Interviewer: The target is an EthD domain-containing protein from Plicaturopsis crispa FD-325 SS-3: MSVRTDRVRVVGLVKRKEGISKEEFNRYWVEHGKLFAGLAVVKRNLLKYEQCFVHSDTVRAFGLPAVDYDGIGIVEAESFAKIAEIISDEEFTRIIPQDEEKFLDRAATRPFPLNIATVLDKNVQ

The starting nanobody, numbered sequentially rather than by an antibody scheme, is: QVQLVESGGGLVQAGGSLRLSCVVSGSTGLVRLMGWYRQAPGKQRELVAAIKANDKTDYVDSVKGRFTISKDNAKKTVYLQMNSLKPEDTADYFCNLEAYLGPDRNVWGQGTQVTVSS

Designer: Every structure and outcome here reflects a computed view of the interface, not a laboratory measurement.

Interviewer: Is the first step, Leu30Phe/Tyr100Phe in the binder, a gain or a loss?

Designer: A large predicted loss. Originally, Leu30 in CDR1 rests on target Pro111, while Tyr100 in CDR3 contacts target Ile87 and Phe92 and hydrogen-bonds to Glu100. The variant cannot be placed reliably, so the parent sequence, our running best, stays.

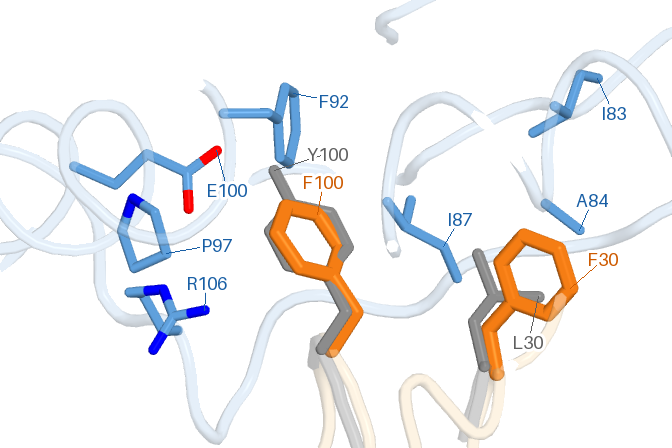
Leu30Phe/Tyr100Phe near target Ile87, Phe92 and Glu100, with old side chains gray, new ones orange and target residues blue. In every panel, a dashed line is a polar contact in that particular model; some don't hold up in repeat predictions, and the text doesn't count them.

Interviewer: How would you categorise Arg32Leu/Arg105Tyr?

Designer: Strongly affinity-reducing, as modelled. Binder Arg32 normally lies against target Ile87 and Thr93, and binder Arg105 against target Arg106. With both replaced, no dependable arrangement emerges.

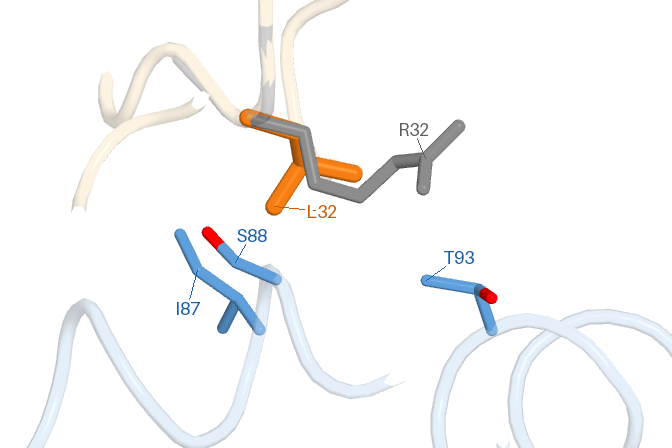
Arg32Leu overlaid on the parent pose, beside target Ile87, Ser88 and Thr93.

Interviewer: Is Val31Ala/Leu101Ile a stronger binder?

Designer: No, it is predicted to be much weaker. In the parent, Val31 only grazes target Ile87, whereas Leu101 meets target Arg106, Thr109 and Pro111. The variant's placement is too uncertain to explain the loss.

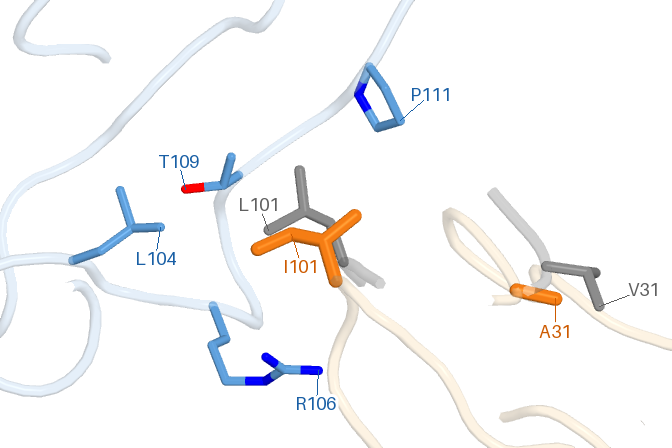
Val31Ala/Leu101Ile with target Arg106, Thr109 and Pro111.

Interviewer: Characterise the outcome of Arg32Ile/Tyr100Ile.

Designer: Severely impaired binding is expected. Both original side chains touch target Ile87. Shorter, branched isoleucines may fit poorly there, but their contacts are unresolved.

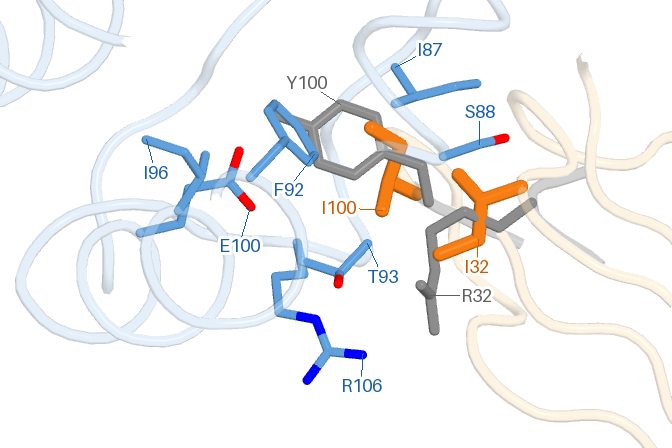
Arg32Ile/Tyr100Ile with target Ile87, Phe92, Thr93 and Glu100.

Interviewer: Gain or loss for Leu30Tyr/Gly102Asp?

Designer: A large computed loss, without a trustworthy pose. The parent's Gly102 forms a backbone-to-backbone hydrogen bond with target Arg106. Aspartate might restrict that geometry, though the bulkier Tyr30 could also matter.

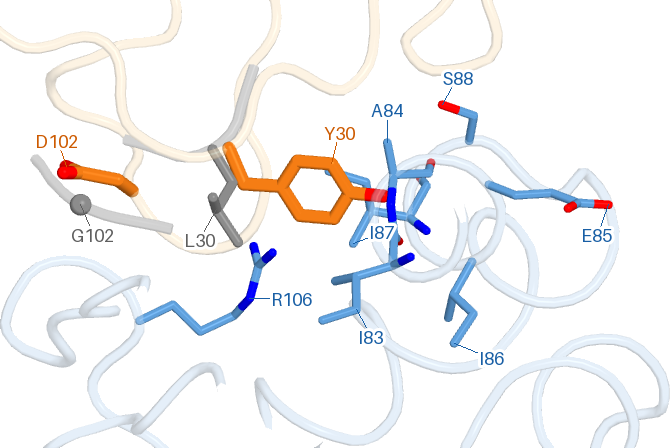
Leu30Tyr/Gly102Asp overlaid on the parent pose, with target Ile83, Ile87 and Arg106.

Interviewer: Categorise Leu30Met/Asn54Asp.

Designer: Affinity-enhancing in the prediction, so this becomes the parent sequence. Met30 keeps target Pro111 and also reaches Ile87, plausibly because its flexible, nonpolar chain can span both. In CDR2, Asn54 only skims target Glu85 and Ser88; Asp54 settles against both, with a backbone hydrogen bond to Ser88. Binder Ala53 also gains target Ile87. Neither substitution can take sole credit.

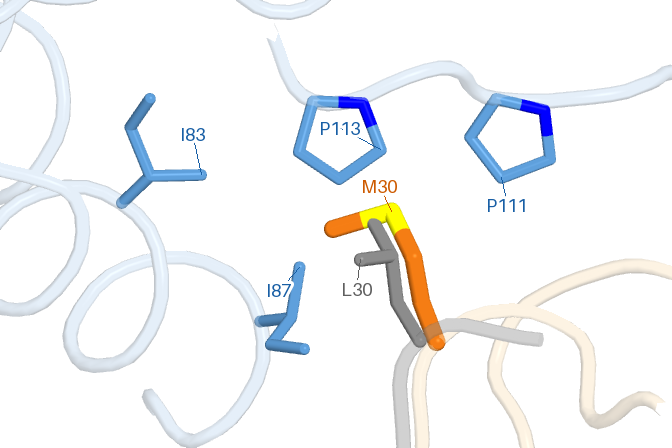
Leu30Met with target Ile87 and Pro111.

Interviewer: Does Met30Leu/Lys52Val bind more strongly?

Designer: No, far more weakly, by prediction. It restores the leucine that previously misses target Ile87 and removes the lysine lying against target Ser88. No convincing complex results.

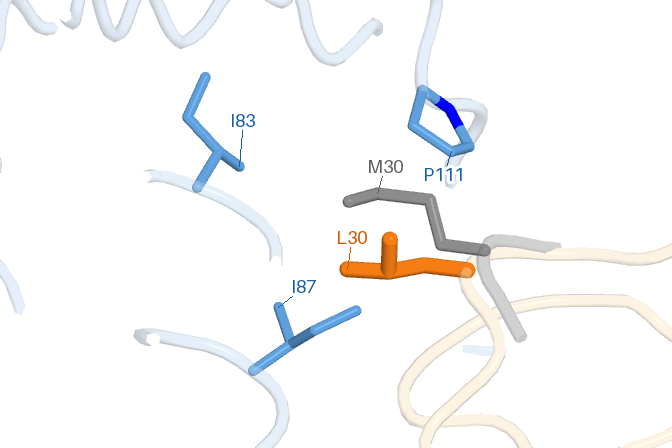
Met30Leu overlaid on the parent pose, with target Ile83, Ile87 and Pro111.

Interviewer: What is the binding outcome of Leu101Ile/Arg105Lys?

Designer: Impaired, as modelled. Ile101 keeps target Thr109 and Pro111, but both new residues lose their packing against target Arg106, and Lys105 still puts a positive charge near it. Binder Pro103 loses target Ala107. This loosening probably outweighs binder Tyr100's new contact with target Pro97.

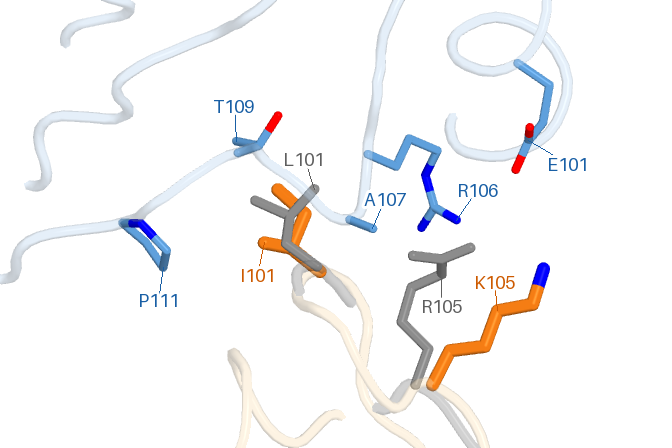
Leu101Ile/Arg105Lys with target Arg106, Thr109 and Pro111.

Interviewer: Is Tyr100Arg/Asn106Asp a gain, in your view?

Designer: It is a large predicted loss. Arg100 forms a salt bridge with target Glu100 but sits near the positive target Arg106, with which binder Leu101 loses contact. Repulsion may outweigh the bridge. Binder position 106 makes no consistent contact before or after.

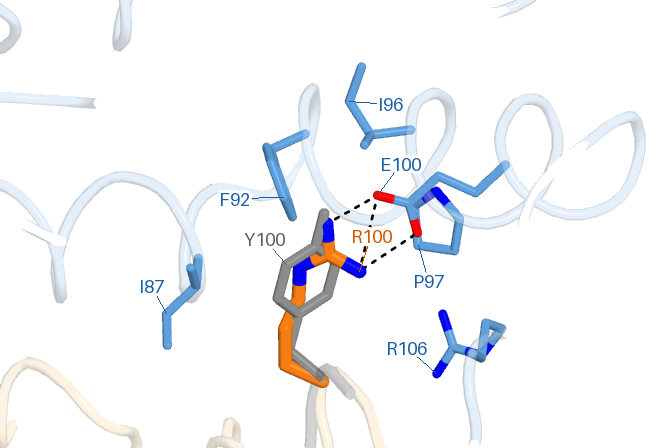
Tyr100Arg with target Phe92, Glu100 and Arg106.

Interviewer: Which category fits Leu101Tyr?

Designer: Predicted affinity-enhancing, and it is carried forward. Tyr101 gives up target Pro111, keeps Arg106 and Thr109, and adds packing and a hydrogen bond with Glu100. A ring with a polar tip seems to suit this charged patch. Binder Tyr100 shifts from target Glu100 to hydrogen bonds with Thr93 and the Ile87 backbone. Binder Lys52 gains a salt bridge to target Glu90, although binder Arg32 loses target Ile87.

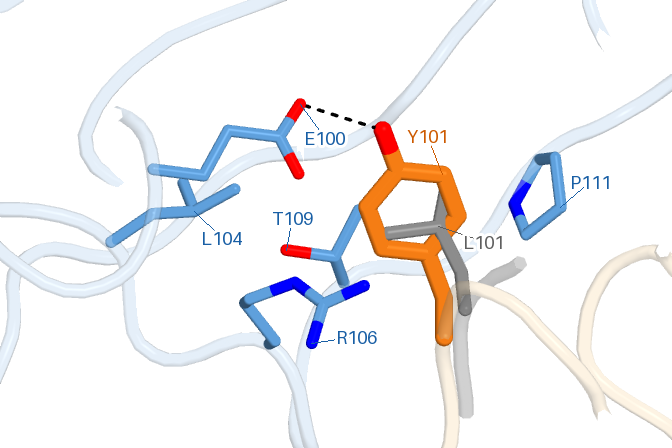
Leu101Tyr with target Glu100, Arg106 and Thr109.

Interviewer: Is Arg105Ile stronger?

Designer: No, it is expected to be weaker. Isoleucine removes a like charge beside target Arg106 but hardly reaches that residue. The binder also loses Lys52's salt bridge and Tyr100's new hydrogen bonds, suggesting that Arg105 helps seat the wider interface.

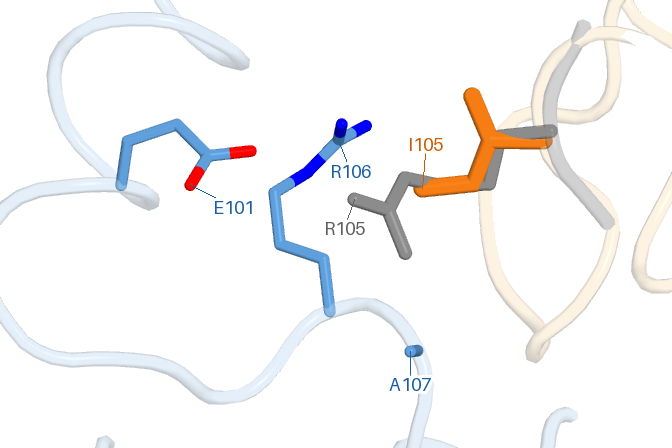
Arg105Ile with target Glu101, Arg106 and Ala107.

Interviewer: Characterise Val31Gly.

Designer: Greatly impaired binding, by prediction. Either residue only brushes target Ile87, so direct contacts don't explain it. Binder Tyr100 regains target Glu100, but binder Arg32 loses target Thr93, and binder Lys52 loses its bonds to target Ser88 and Glu90. Valine may support the loop's shape.

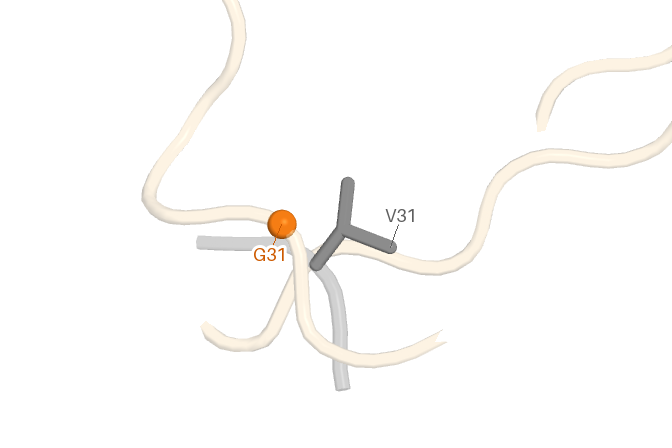
Val31Gly, with no target residue close enough to draw.

Interviewer: Would you call Arg32Leu/Gly102Ile a gain or a loss?

Designer: A heavy modelled loss, with no reliable placement. It alters the binder's contact with target Thr93 and adds bulk where its backbone bonds to target Arg106. Either could be responsible.

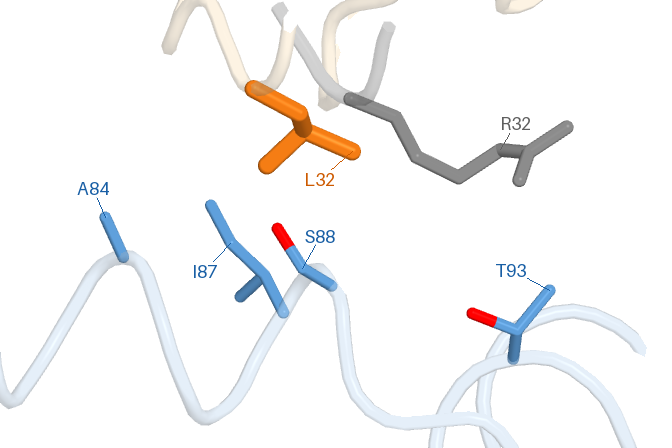
Arg32Leu with target Ile87, Ser88 and Thr93.

Interviewer: Categorise Tyr100Ser/Arg105Tyr.

Designer: Sharply affinity-reducing, as computed. Ser100 retains the backbone bond to target Arg106 but loses Ile87, Phe92, Thr93 and Pro97, presumably being too small to cover that largely nonpolar patch. Tyr105 scarcely meets target Arg106, and binder Lys52's salt bridge disappears.

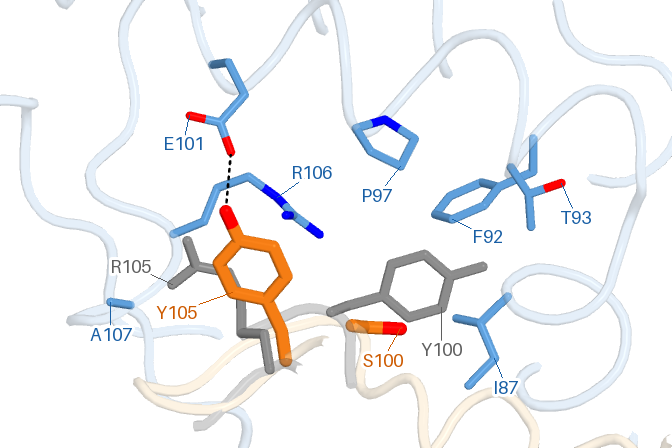
Tyr100Ser/Arg105Tyr with target Phe92, Pro97 and Arg106.

Interviewer: Does Asp54Val/Arg105Phe make a stronger binder?

Designer: No, a much weaker one is predicted. Val54 keeps target Ala84 and Glu85 but loses Ser88, as does binder Lys52. Phe105 lies against target Arg106 and Ala107, which apparently cannot compensate for CDR2's reduced hold.

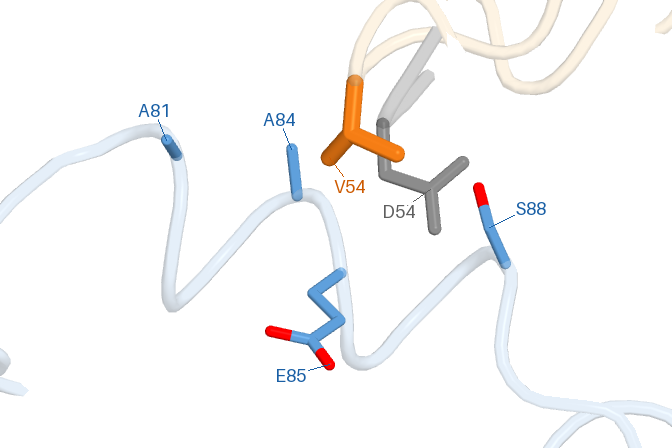
Asp54Val with target Ala84, Glu85 and Ser88.

Interviewer: How would you characterise Gly29Tyr/Tyr100Met?

Designer: Improved predicted binding, and both substitutions enter the parent sequence. Where Gly29 hardly reaches target Pro111, Tyr29 lies against both Arg110 and Pro111. Met100 gives up target Ile87 and Thr93 but keeps Phe92, Pro97 and the backbone bond to Arg106. Binder Arg32 regains target Ile87, and binder Arg105 forms a salt bridge with target Glu101. The new ring may widen the interface while methionine preserves enough nonpolar contact, but their effects aren't separable.

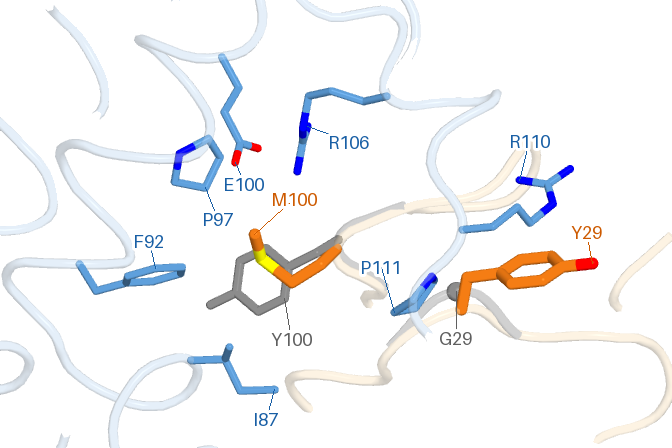
Gly29Tyr/Tyr100Met with target Phe92, Pro97, Arg110 and Pro111.

Interviewer: Is Arg105Val a gain or a loss?

Designer: A predicted loss. Short, uncharged valine forfeits the salt bridge to target Glu101 and the contact with Arg106, a likely explanation. Binder Met100 also slips off target Pro97.

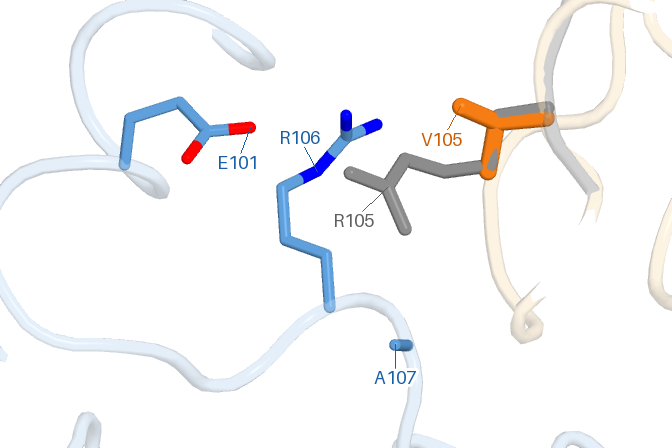
Arg105Val with target Glu101, Arg106 and Ala107.

Interviewer: Where does Met30Phe/Arg105Thr fall?

Designer: It is modelled as affinity-reducing. Phe30 adds target Val10 and Ile83 to Ile87 and Pro111, but Thr105 makes no lasting contact, and binder Met100 again loses target Pro97. Losing arginine may outweigh the extra packing; phenylalanine's own effect is unknown.

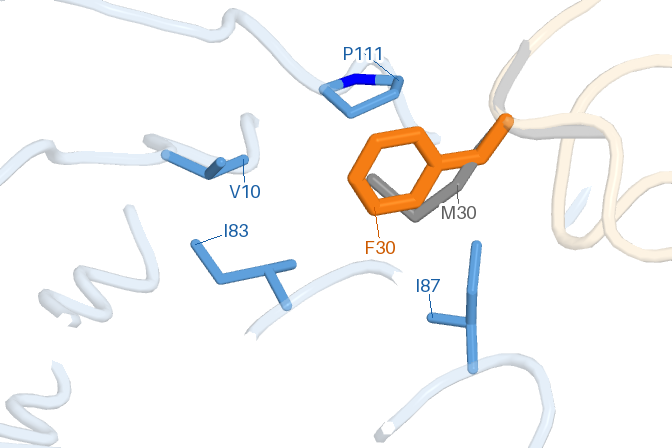
Met30Phe with target Val10, Ile83, Ile87 and Pro111.

Interviewer: Which design is best overall?

Designer: Gly29Tyr/Leu30Met/Asn54Asp/Tyr100Met/Leu101Tyr, predicted to be far better than the start, with a confidently modelled interface: QVQLVESGGGLVQAGGSLRLSCVVSGSTYMVRLMGWYRQAPGKQRELVAAIKADDKTDYVDSVKGRFTISKDNAKKTVYLQMNSLKPEDTADYFCNLEAMYGPDRNVWGQGTQVTVSS

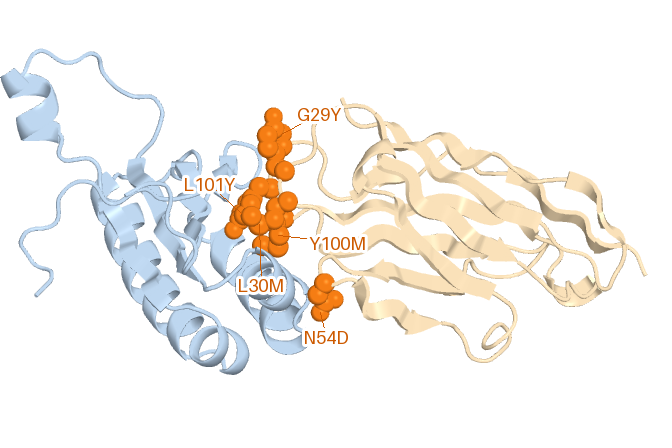
The final complex, with the target pale blue, the binder pale orange and side chains that differ from the start as orange spheres.

Interviewer: What does this target want from a binder?

Designer: The predictions favor contact from all three loops. In CDR1, that means aromatic Tyr29 and flexible, nonpolar Met30 around target Pro111, with long Arg32 reaching target Ile87 and Thr93. In CDR2, Lys52, Ala53 and Asp54 hydrogen-bond with target Ser88, and the lysine pairs with target Glu90.

In CDR3, they favor a sizeable uncharged residue at 100 against target Phe92 and Pro97, tyrosine at 101 bonding to target Glu100, glycine at 102 against the backbone of target Arg106, and arginine at 105 pairing with target Glu101.

They disfavor glycine at binder position 31 and every tested replacement of Arg105, despite its like-charged neighbour. Serine or arginine at binder position 100, and replacements of Arg32, Lys52 or Gly102, also look best avoided, though that evidence comes only from paired substitutions.